Fitting a nanobody to a methionine-rich surface on a UspA domain

A surface that mixes flexible, oily side chains with charges and exposed backbone asks several kinds of chemistry of a binder at once. This site on a UspA domain-containing protein from Mytilus has a cluster of methionines beside a phenylalanine, with a strand and several lysines nearby. The binder is a 112-residue nanobody whose three binding loops are called CDR1, CDR2 and CDR3. All structures and changes in binding here are computed rather than measured.

Target sequence: MAGTGKLVLISVDGSKHADYALEFYAKQIKAPGDKLTLLHIPQLYSMKDASPGIMQDLMQKMKAGADEMKARYVAKMAELGLQGDVQIGFGDPGEQICAFAAKTHAAIIIMGTRGLGAIRRTIMGSVSDYVLHHSHVPVLICHN

Starting nanobody: EVQLVESGGGLVQAGGSLRLSCVASGIDLEGQMMAWYRQPPGNERDWVATIMGGIKYYADSVKGRFTVSRDNAKNTLYLQMNSLEPEDTATYYCWDFQSDIWGQGTLVTVSS

Predicted complex (target, then binder):
């Protein structure tokens, strides 16, 4: 089978819902030759509201958080027997997930129903809702 | 591998202008969070400006005088510096958030 690998994009944020989506991929979706990218988009609202005078400290904190998130998911992938890379994106999460998938020609976007900050009374978080409605590639929402 | 190369520094009189460039290779700058920092002689490296998507942030000391921008076709980050003051004298560095790579720096000297 020549040229058979598909690019899989999984949105992750350290939440149990993102972890479940990754585990579901590993156990139920993974196929030989898959190219896996995990995309994390840090929450930026603290930077948007920050005064210019403290921006350096916020950037350093954001860098430390991004490094921790990369390390967490590299370790999680190794645990699950997965190989892939972890990328950090910037901007509005829903828009960035869709843009990244289009730019890389992802075959599918996989994500959880909610993220770290999701309100418990909603069935689907605002990011997953946005991606479902705006993606030009197939989207798999993993309900836990 | 990722490399960032700054240029455009030099000697300029107070009140003058310079445009710094940071050419990237090994990474596509589109969509990246990038920043300019500067290190005045004998001092620590200080943040100057950040560009993230279409959003730009500036240190108070340069706000209104400096403009950060990006040309995706040339894979180049710019810093337009106007109304330069002697305290703007520093080595200027560009930095890419994702790769955590710094350029080698370009020296700007502002004489009174």
């Amino acid at each position: 089978m020549a040229g058979t690998g598909k690019l899989v994009l999984i949105s992750v944020d350290g939440s149990k819902h993102a972890d479940y989506a990754l585990e579901f991929y590993a156990k139920q979706i993974k196929a030989p030759g898959d190219k896996l990218t995990l995309l994390h988009i840090p929450q930026l609202y603290s930077m948007k509201d920050a005064s210019p005078g403290i921006m350096q400290d916020l950037m350093q904190k954001m860098k430390a958080g991004a490094d921790e998130m990369k390390a967490r998911y590299v370790a999680k992938m190794a645990e699950l027997g997965l190989q892939g890379d972890v990328q950090i994106g910037f901007g509005d999460p829903g828009e960035q997930i869709c843009a990244f998938a289009a730019k890389t020609h992802a075959a599918i976007i996989i994500m959880g129903t909610r993220g770290l900050g999701a309100i418990r009374r909603t069935i689907m978080g605002s990011v997953s809702d946005y991606v479902l409605h705006h993606s030009h590639v197939p989207v798999l929402i993993c309900h836990n | 591998e990722v490399q960032l190369v700054e240029s455009g520094g030099g000697l300029v009189q107070a009140g003058g202008s310079l445009r710094l460039s940071c050419v990237a290779s090994g990474i596509d700058l589109e969509g990246q969070m990038m920043a300019w920092y500067r290190q005045p002689p004998g001092n620590e490296r200080d943040w100057v400006a950040t560009i993230m998507g279409g959003i730009k942030y500036y240190a108070d000391s340069v706000k209104g005088r400096f403009t950060v921008s990006r040309d995706n076709a040339k894979n180049t980050l710019y810093l337009q510096m106007n109304s330069l003051e002697p305290e703007d004298t520093a080595t200027y560095y560009c930095w890419d958030f994702q790769s955590d790579i710094w350029g080698q720096g370009t020296l700007v000297t502002v004489s009174s």

Residues are numbered sequentially along each chain, without an antibody numbering scheme. At the start, nanobody Met33, Trp47, Tyr57, Trp95 and Phe97 lie against the target's methionines, while nanobody Gln98 reaches the strand. Every substitution is in the nanobody, and each mutant is compared with its parent, the best design so far.

Introduced into the parent, Gln98Met produces no appreciable change in predicted binding. In CDR3, the glutamine hydrogen-bonds to target Gln87 and the backbone of Ile88. Methionine gives up those bonds and rests against target Ala66, Ile88 and Phe90, so added nonpolar contact may offset the loss. Gln98 stays.

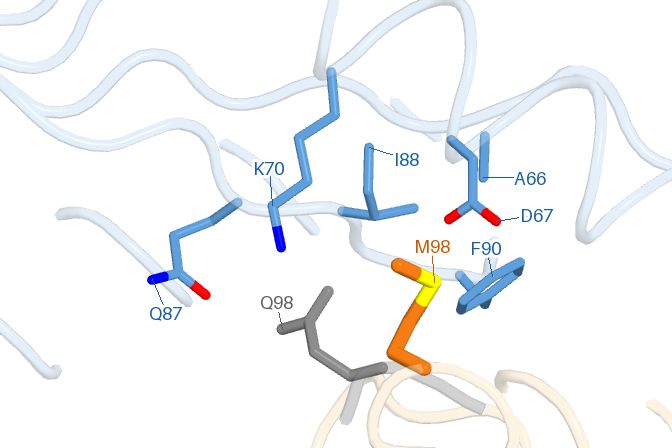
Gln98Met is shown with the old side chain in gray, the new one in orange, and target residues including Gln87, Ile88 and Phe90 in blue. These views use one predicted model apiece and draw its polar contacts as dashes; the text counts only contacts that most of the models share.

Per the model, Phe97Arg severely impairs recognition of the target. This CDR3 phenylalanine sits among target Met62, Lys63, Ala66 and Phe90. The mutant cannot be placed reliably, but a positive charge would plausibly be unwelcome among nonpolar groups and beside a lysine. The parent is kept.

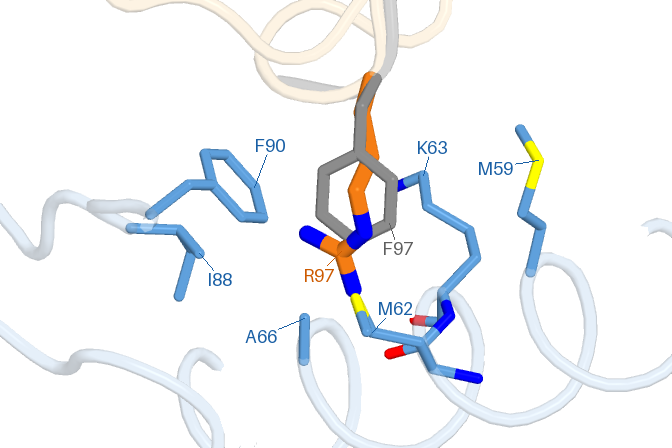
Phe97Arg is laid onto the parent's pose beside target Met62, Lys63, Ala66 and Phe90.

The mutant Tyr58Phe/Ala59Leu, assessed against the target, shows about the same predicted affinity. In CDR2, Tyr58 has no lasting contact and Ala59 only grazes target Pro52. Afterward, Phe58 brushes target Ala50 and Leu59 settles against the proline. This extra contact appears to be worth little, and neither substitution is retained.

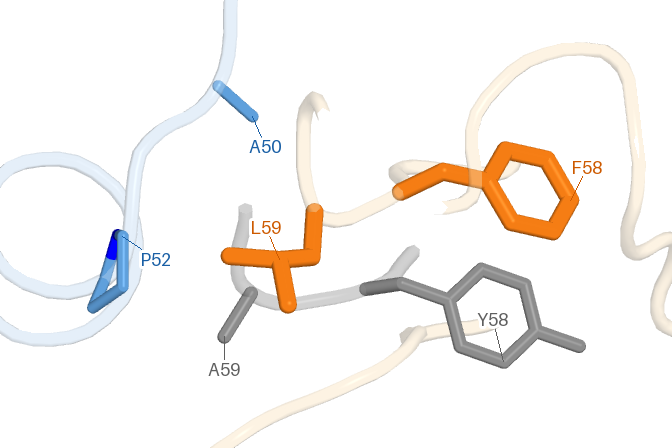
Tyr58Phe/Ala59Leu is shown with target Ala50 and Pro52.

Met33Ile weakens predicted binding. From CDR1, the methionine reaches target Met59, Met62 and Phe90, whereas the mutant has no dependable modelled position. Isoleucine is also hydrophobic, so the likely difficulty is shape: it is shorter and branches close to the backbone. Met33 remains.

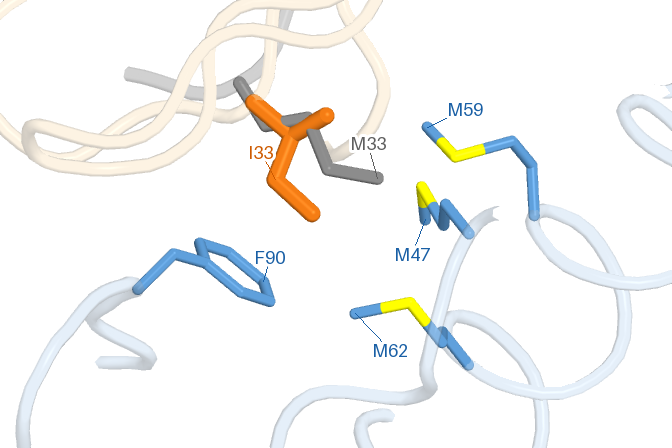
Met33Ile is shown among target Met59, Met62 and Phe90.

Should Phe97Leu be adopted, the target is expected to be held more tightly. Leucine keeps the ring's contacts with target Lys63 and Phe90 and trades Met62 and Ala66 for Met59. A smaller, nonplanar side chain may fit better against the helix while preserving the nonpolar character. This mutant becomes the parent.

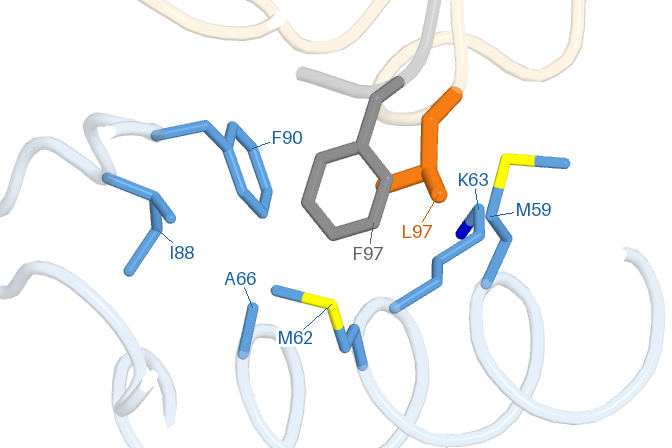
Phe97Leu is shown with target Met59, Met62, Lys63, Ala66 and Phe90.

Gly53Tyr is predicted to be strongly affinity-reducing. The CDR2 glycine lightly touches target Phe90, Gly91 and Gln96, and no trustworthy arrangement emerges with tyrosine. A glycine already so close to the target may leave too little room for a large ring. The substitution is dropped.

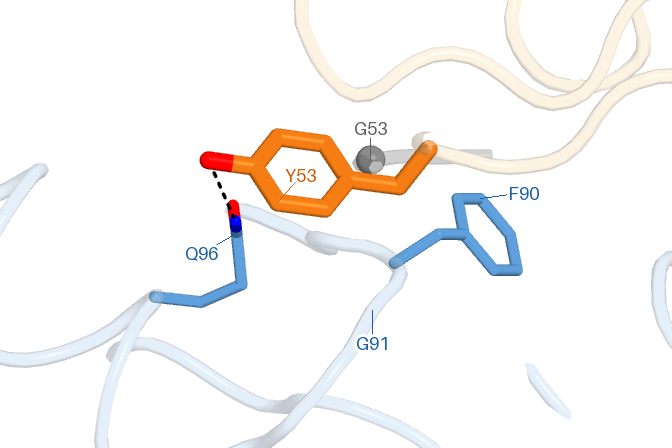
Gly53Tyr is shown beside target Phe90, Gly91 and Gln96.

Introduced into the parent, Gly53Ala/Ile55Arg produces a gain in computed binding. Ala53 still skims target Phe90 and Gly91, while Arg55, also in CDR2, loses the isoleucine's faint contact with target Leu44. The new hydrogen bonds appear elsewhere, from nanobody Gln32 to the backbone of target Ile88 and from nanobody Gln98 to target Lys70. The loops may have settled differently, though this comparison cannot credit either substitution alone. Both are carried forward.

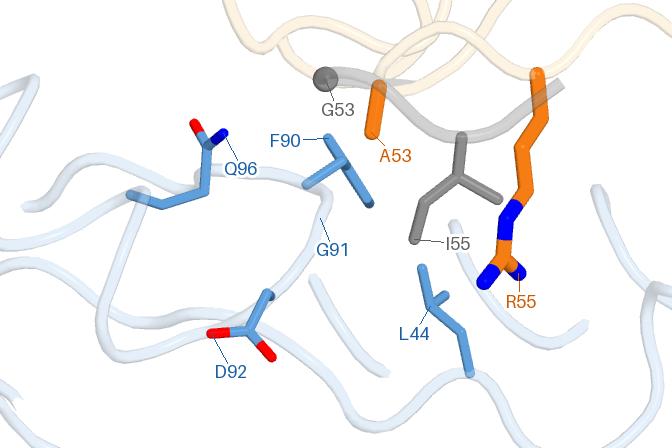
Gly53Ala/Ile55Arg is shown with target Leu44, Phe90 and Gly91.

According to the model, Gln98Asn impairs recognition of the target. The shorter amide still hydrogen-bonds to target Lys70 and touches Ile88, but loses the bond to the Ile88 backbone. Nanobody Gln32 loses its bond to that backbone too. Glutamine's extra carbon probably supplies the reach needed to engage the strand, and Gln98 is kept.

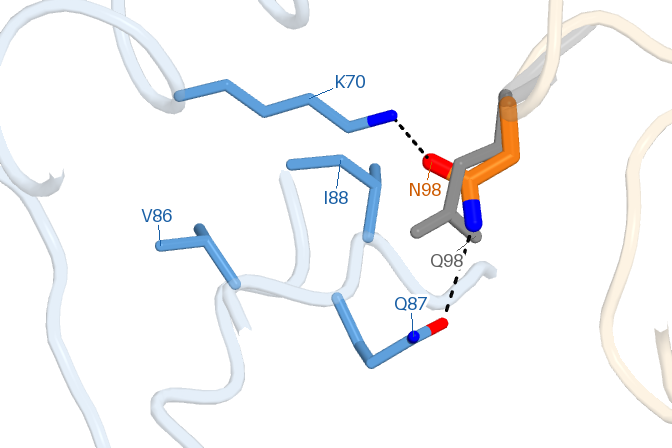
Gln98Asn is shown near target Lys70, Gln87 and Ile88.

The mutant Met33Tyr shows a large loss in predicted affinity. Where methionine nestles among target Met59, Met62 and Phe90, tyrosine yields no convincing placement. Together with the isoleucine result, this suggests that the spot suits a slender, flexible chain better than a branched or aromatic one. The parent stands.

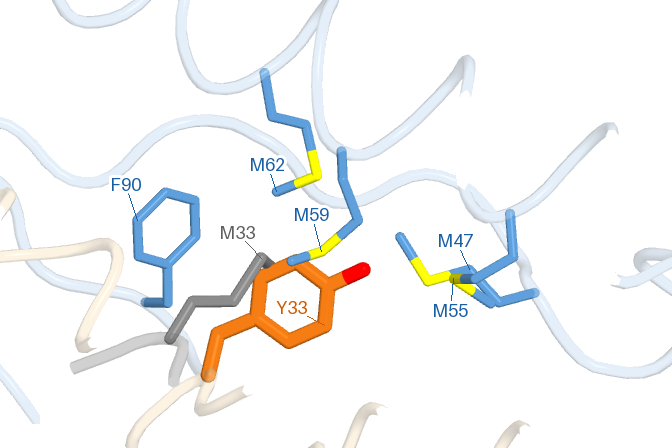
Met33Tyr is shown among target Met59, Met62 and Phe90.

Asp28Phe strengthens modelled binding. The CDR1 aspartate forms a salt bridge with target Lys103; phenylalanine instead lies against both Lys103 and Thr104. Lysine has a long hydrocarbon stem beneath its charge, and covering it may be worth more than an ion pair that must compete with water. Phe28 joins the parent.

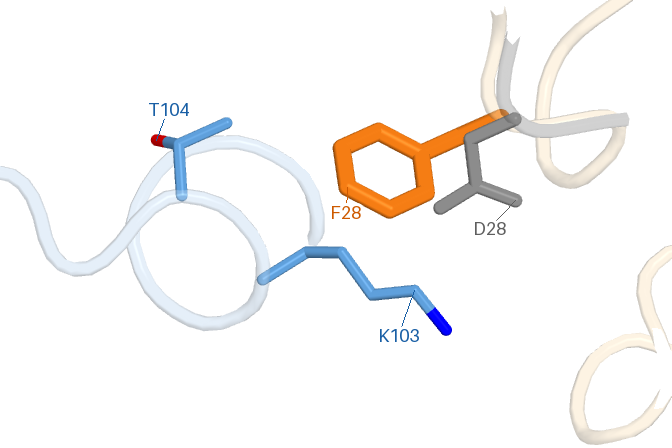
Asp28Phe is shown with target Lys103 and Thr104.

Should Gln32Arg be adopted, the target is predicted to be held more weakly. The CDR1 glutamine's bond to the backbone of target Ile88 gives way to an arginine bond to target Gln87. Nanobody Gln98 shifts its hydrogen bond from target Lys70 to the Val86 backbone, nanobody Glu30 loses its salt bridge to target Lys103, and nanobody Leu97 leaves target Met59. The longer side chain seems to unsettle the wider interface, and it is not kept.

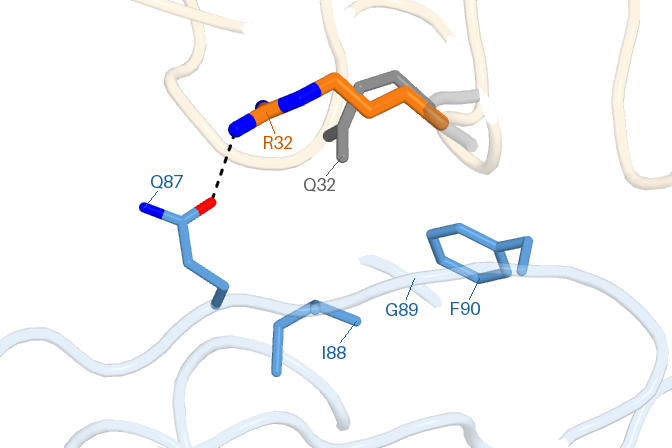
Gln32Arg is shown alongside target Gln87, Ile88, Gly89 and Phe90.

The reversal Arg55Ile is computed to be essentially affinity-neutral. In the current parent, arginine leans on target Lys48, while the restored isoleucine finds no consistent partner. Position 55 therefore appears tolerant, which points to Ala53 as the likelier source of the earlier joint gain. Arg55 stays.

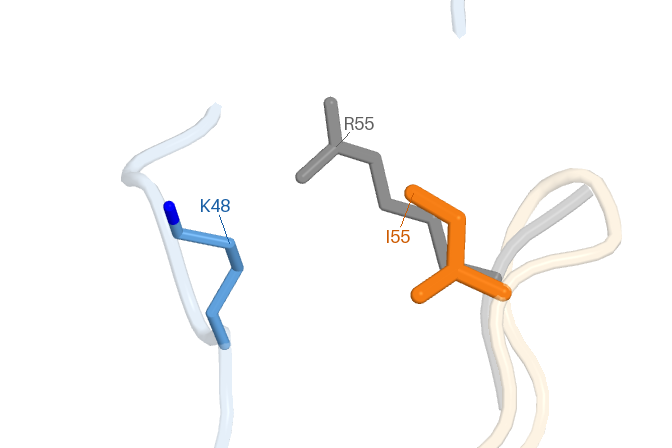
Arg55Ile is shown with target Lys48.

Introduced into the parent, Thr50Leu produces a loss in predicted binding. The CDR2 threonine touches target Met59. Leucine reaches target Met55 as well, but nanobody Leu97 loses its own contact with Met59. Extra bulk at one position may thus spoil the fit at another. Thr50 is retained.

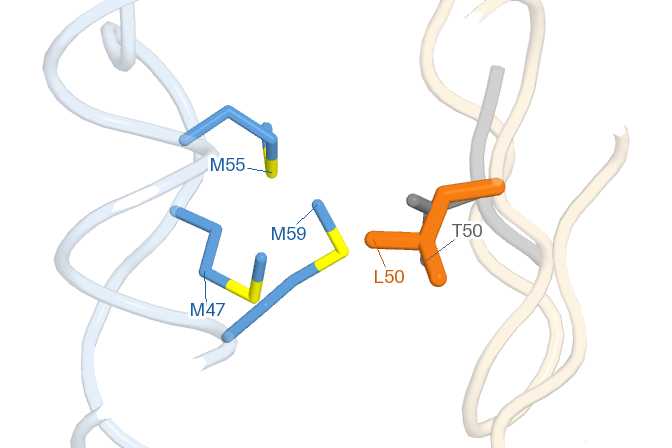
Thr50Leu is shown beside target Met47, Met55 and Met59.

Per the model, Met52Val enhances recognition of the target. The CDR2 methionine contacts target Leu44, Met47 and Phe90, and valine keeps only Phe90, so the contacts do not explain the gain. One possibility is that a compact side chain gives up less freedom of motion on binding. This mutant becomes the parent.

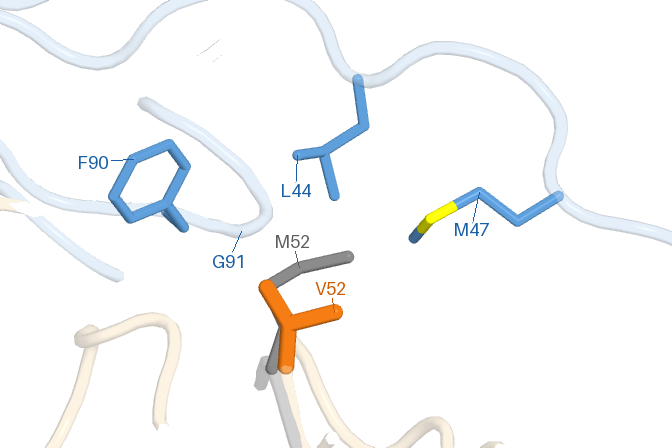
Met52Val is shown with target Leu44, Met47 and Phe90.

The mutant Leu97Gln, assessed against the target, shows a steep fall in computed affinity. Leucine now lies against target Met59, Met62, Lys63 and Phe90, of which glutamine retains only Lys63. Trp47 in the nanobody framework also loses target Gln56 and Met59. Because leucine and glutamine are similar in size, polarity is the likely cause. Leu97 remains.

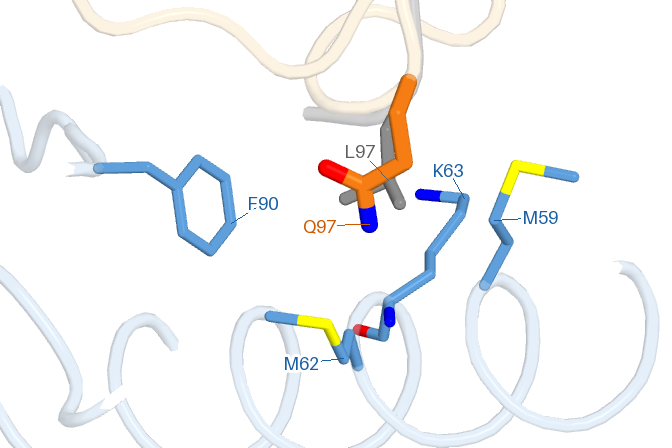
Leu97Gln is shown among target Met59, Met62, Lys63 and Phe90.

Leu97Asp greatly weakens predicted binding. Aspartate forms a salt bridge with target Lys63 but abandons the leucine's nonpolar contacts. Nanobody Met33 also parts from target Met59 and Met62, and nanobody Gln32 loses its bond to the strand. The ion pair apparently cannot repay the cost of putting a charge in this oily patch. The parent is unchanged.

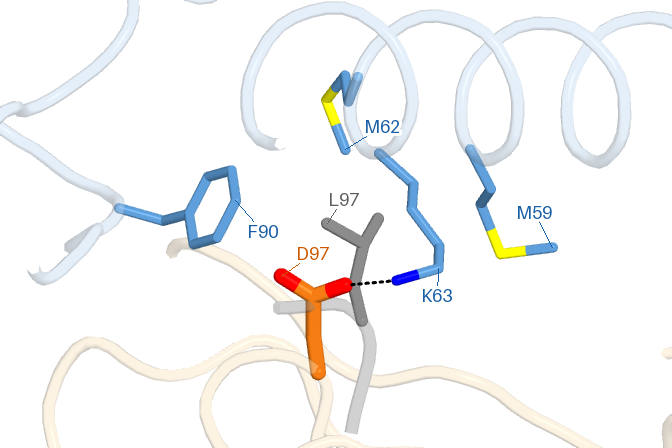
Leu97Asp is shown with target Met59, Met62, Lys63 and Phe90.

Should Glu30Lys/Gly31Ile be adopted, the target is expected to be held far more weakly. In the parent's CDR1, Glu30 engages target Lys103 through a salt bridge and a hydrogen bond from its own backbone, while Gly31 bonds backbone to backbone with target Phe90. The mutant's position is too uncertain to show new contacts. Charge repulsion and crowding are both plausible, but their shares cannot be separated. Neither substitution is kept.

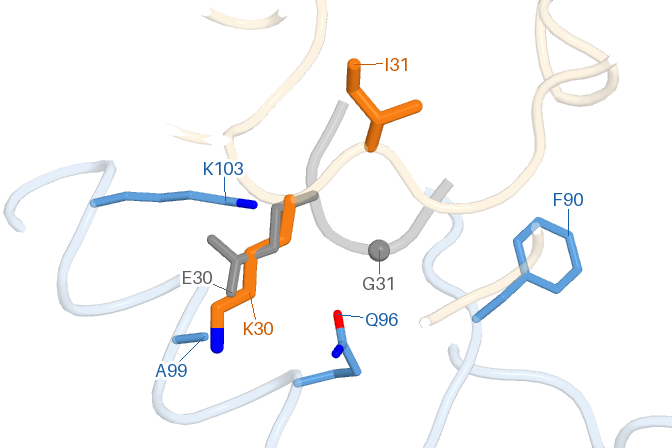
Glu30Lys/Gly31Ile is laid onto the parent's pose near target Phe90, Gln96, Ala99 and Lys103.

Gly31Asp is predicted to be affinity-reducing. Aspartate preserves the backbone bond to target Phe90 and adds a salt bridge to target Lys103, so the contacts leave the loss unexplained. The loop may rely on glycine's backbone freedom, or the carboxylate may be costly to strip of water. Gly31 stays.

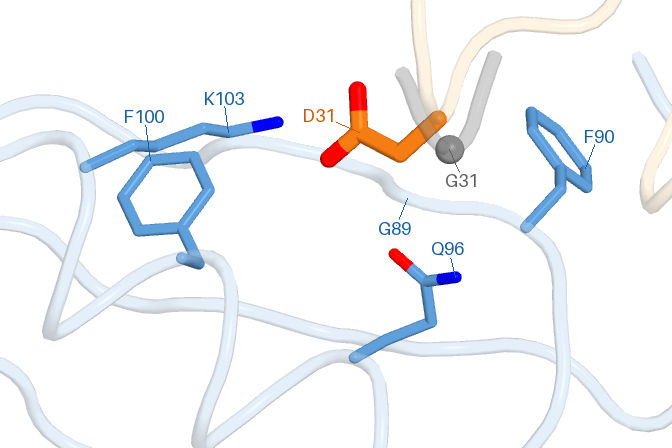
Gly31Asp is shown with target Phe90, Gln96 and Lys103.

The best design overall carries Asp28Phe/Met52Val/Gly53Ala/Ile55Arg/Phe97Leu. It is predicted to bind far better than the starting nanobody, and its interface is modelled with confidence.

Final nanobody: EVQLVESGGGLVQAGGSLRLSCVASGIFLEGQMMAWYRQPPGNERDWVATIVAGRKYYADSVKGRFTVSRDNAKNTLYLQMNSLEPEDTATYYCWDLQSDIWGQGTLVTVSS

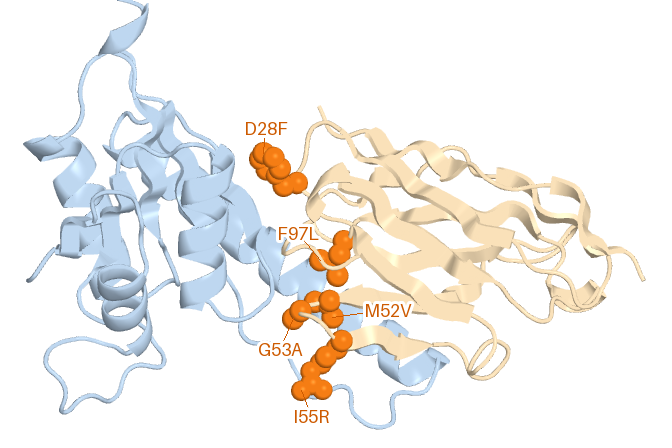
The whole final complex is shown with the target in pale blue, the nanobody in pale orange, and the side chains that differ from the start as orange spheres.

The predictions favor a binder that covers target Met59, Met62 and Phe90 with nonpolar side chains of the appropriate shape. On the nanobody, that means a flexible methionine at 33 and leucine at 97, flanked by compact residues: threonine at 50, valine at 52 and probably alanine at 53. Nanobody Trp47 and Tyr57 extend the cover toward target Met55, although neither is varied here.

Around this core, the predictions favor hydrogen bonds to the target's backbone, from nanobody Gly31 to target Phe90 and from nanobody Gln32 and Gln98 to target Ile88, though methionine at 98 does about as well in the starting design. Target Lys103 is best met by a ring at nanobody position 28, with nanobody Glu30 supplying the opposite charge. Nanobody positions 55, 58 and 59 tolerate the changes tried.

The predictions disfavor polar or charged side chains at nanobody position 97, branching or a ring at 33, added bulk at 50, a large ring at 53, arginine at 32 and a shortened amide at 98. They also caution against choosing a residue for a salt bridge alone: aspartate pairs with a target lysine from nanobody positions 28, 31 and 97, yet at each an uncharged residue gives better predicted binding.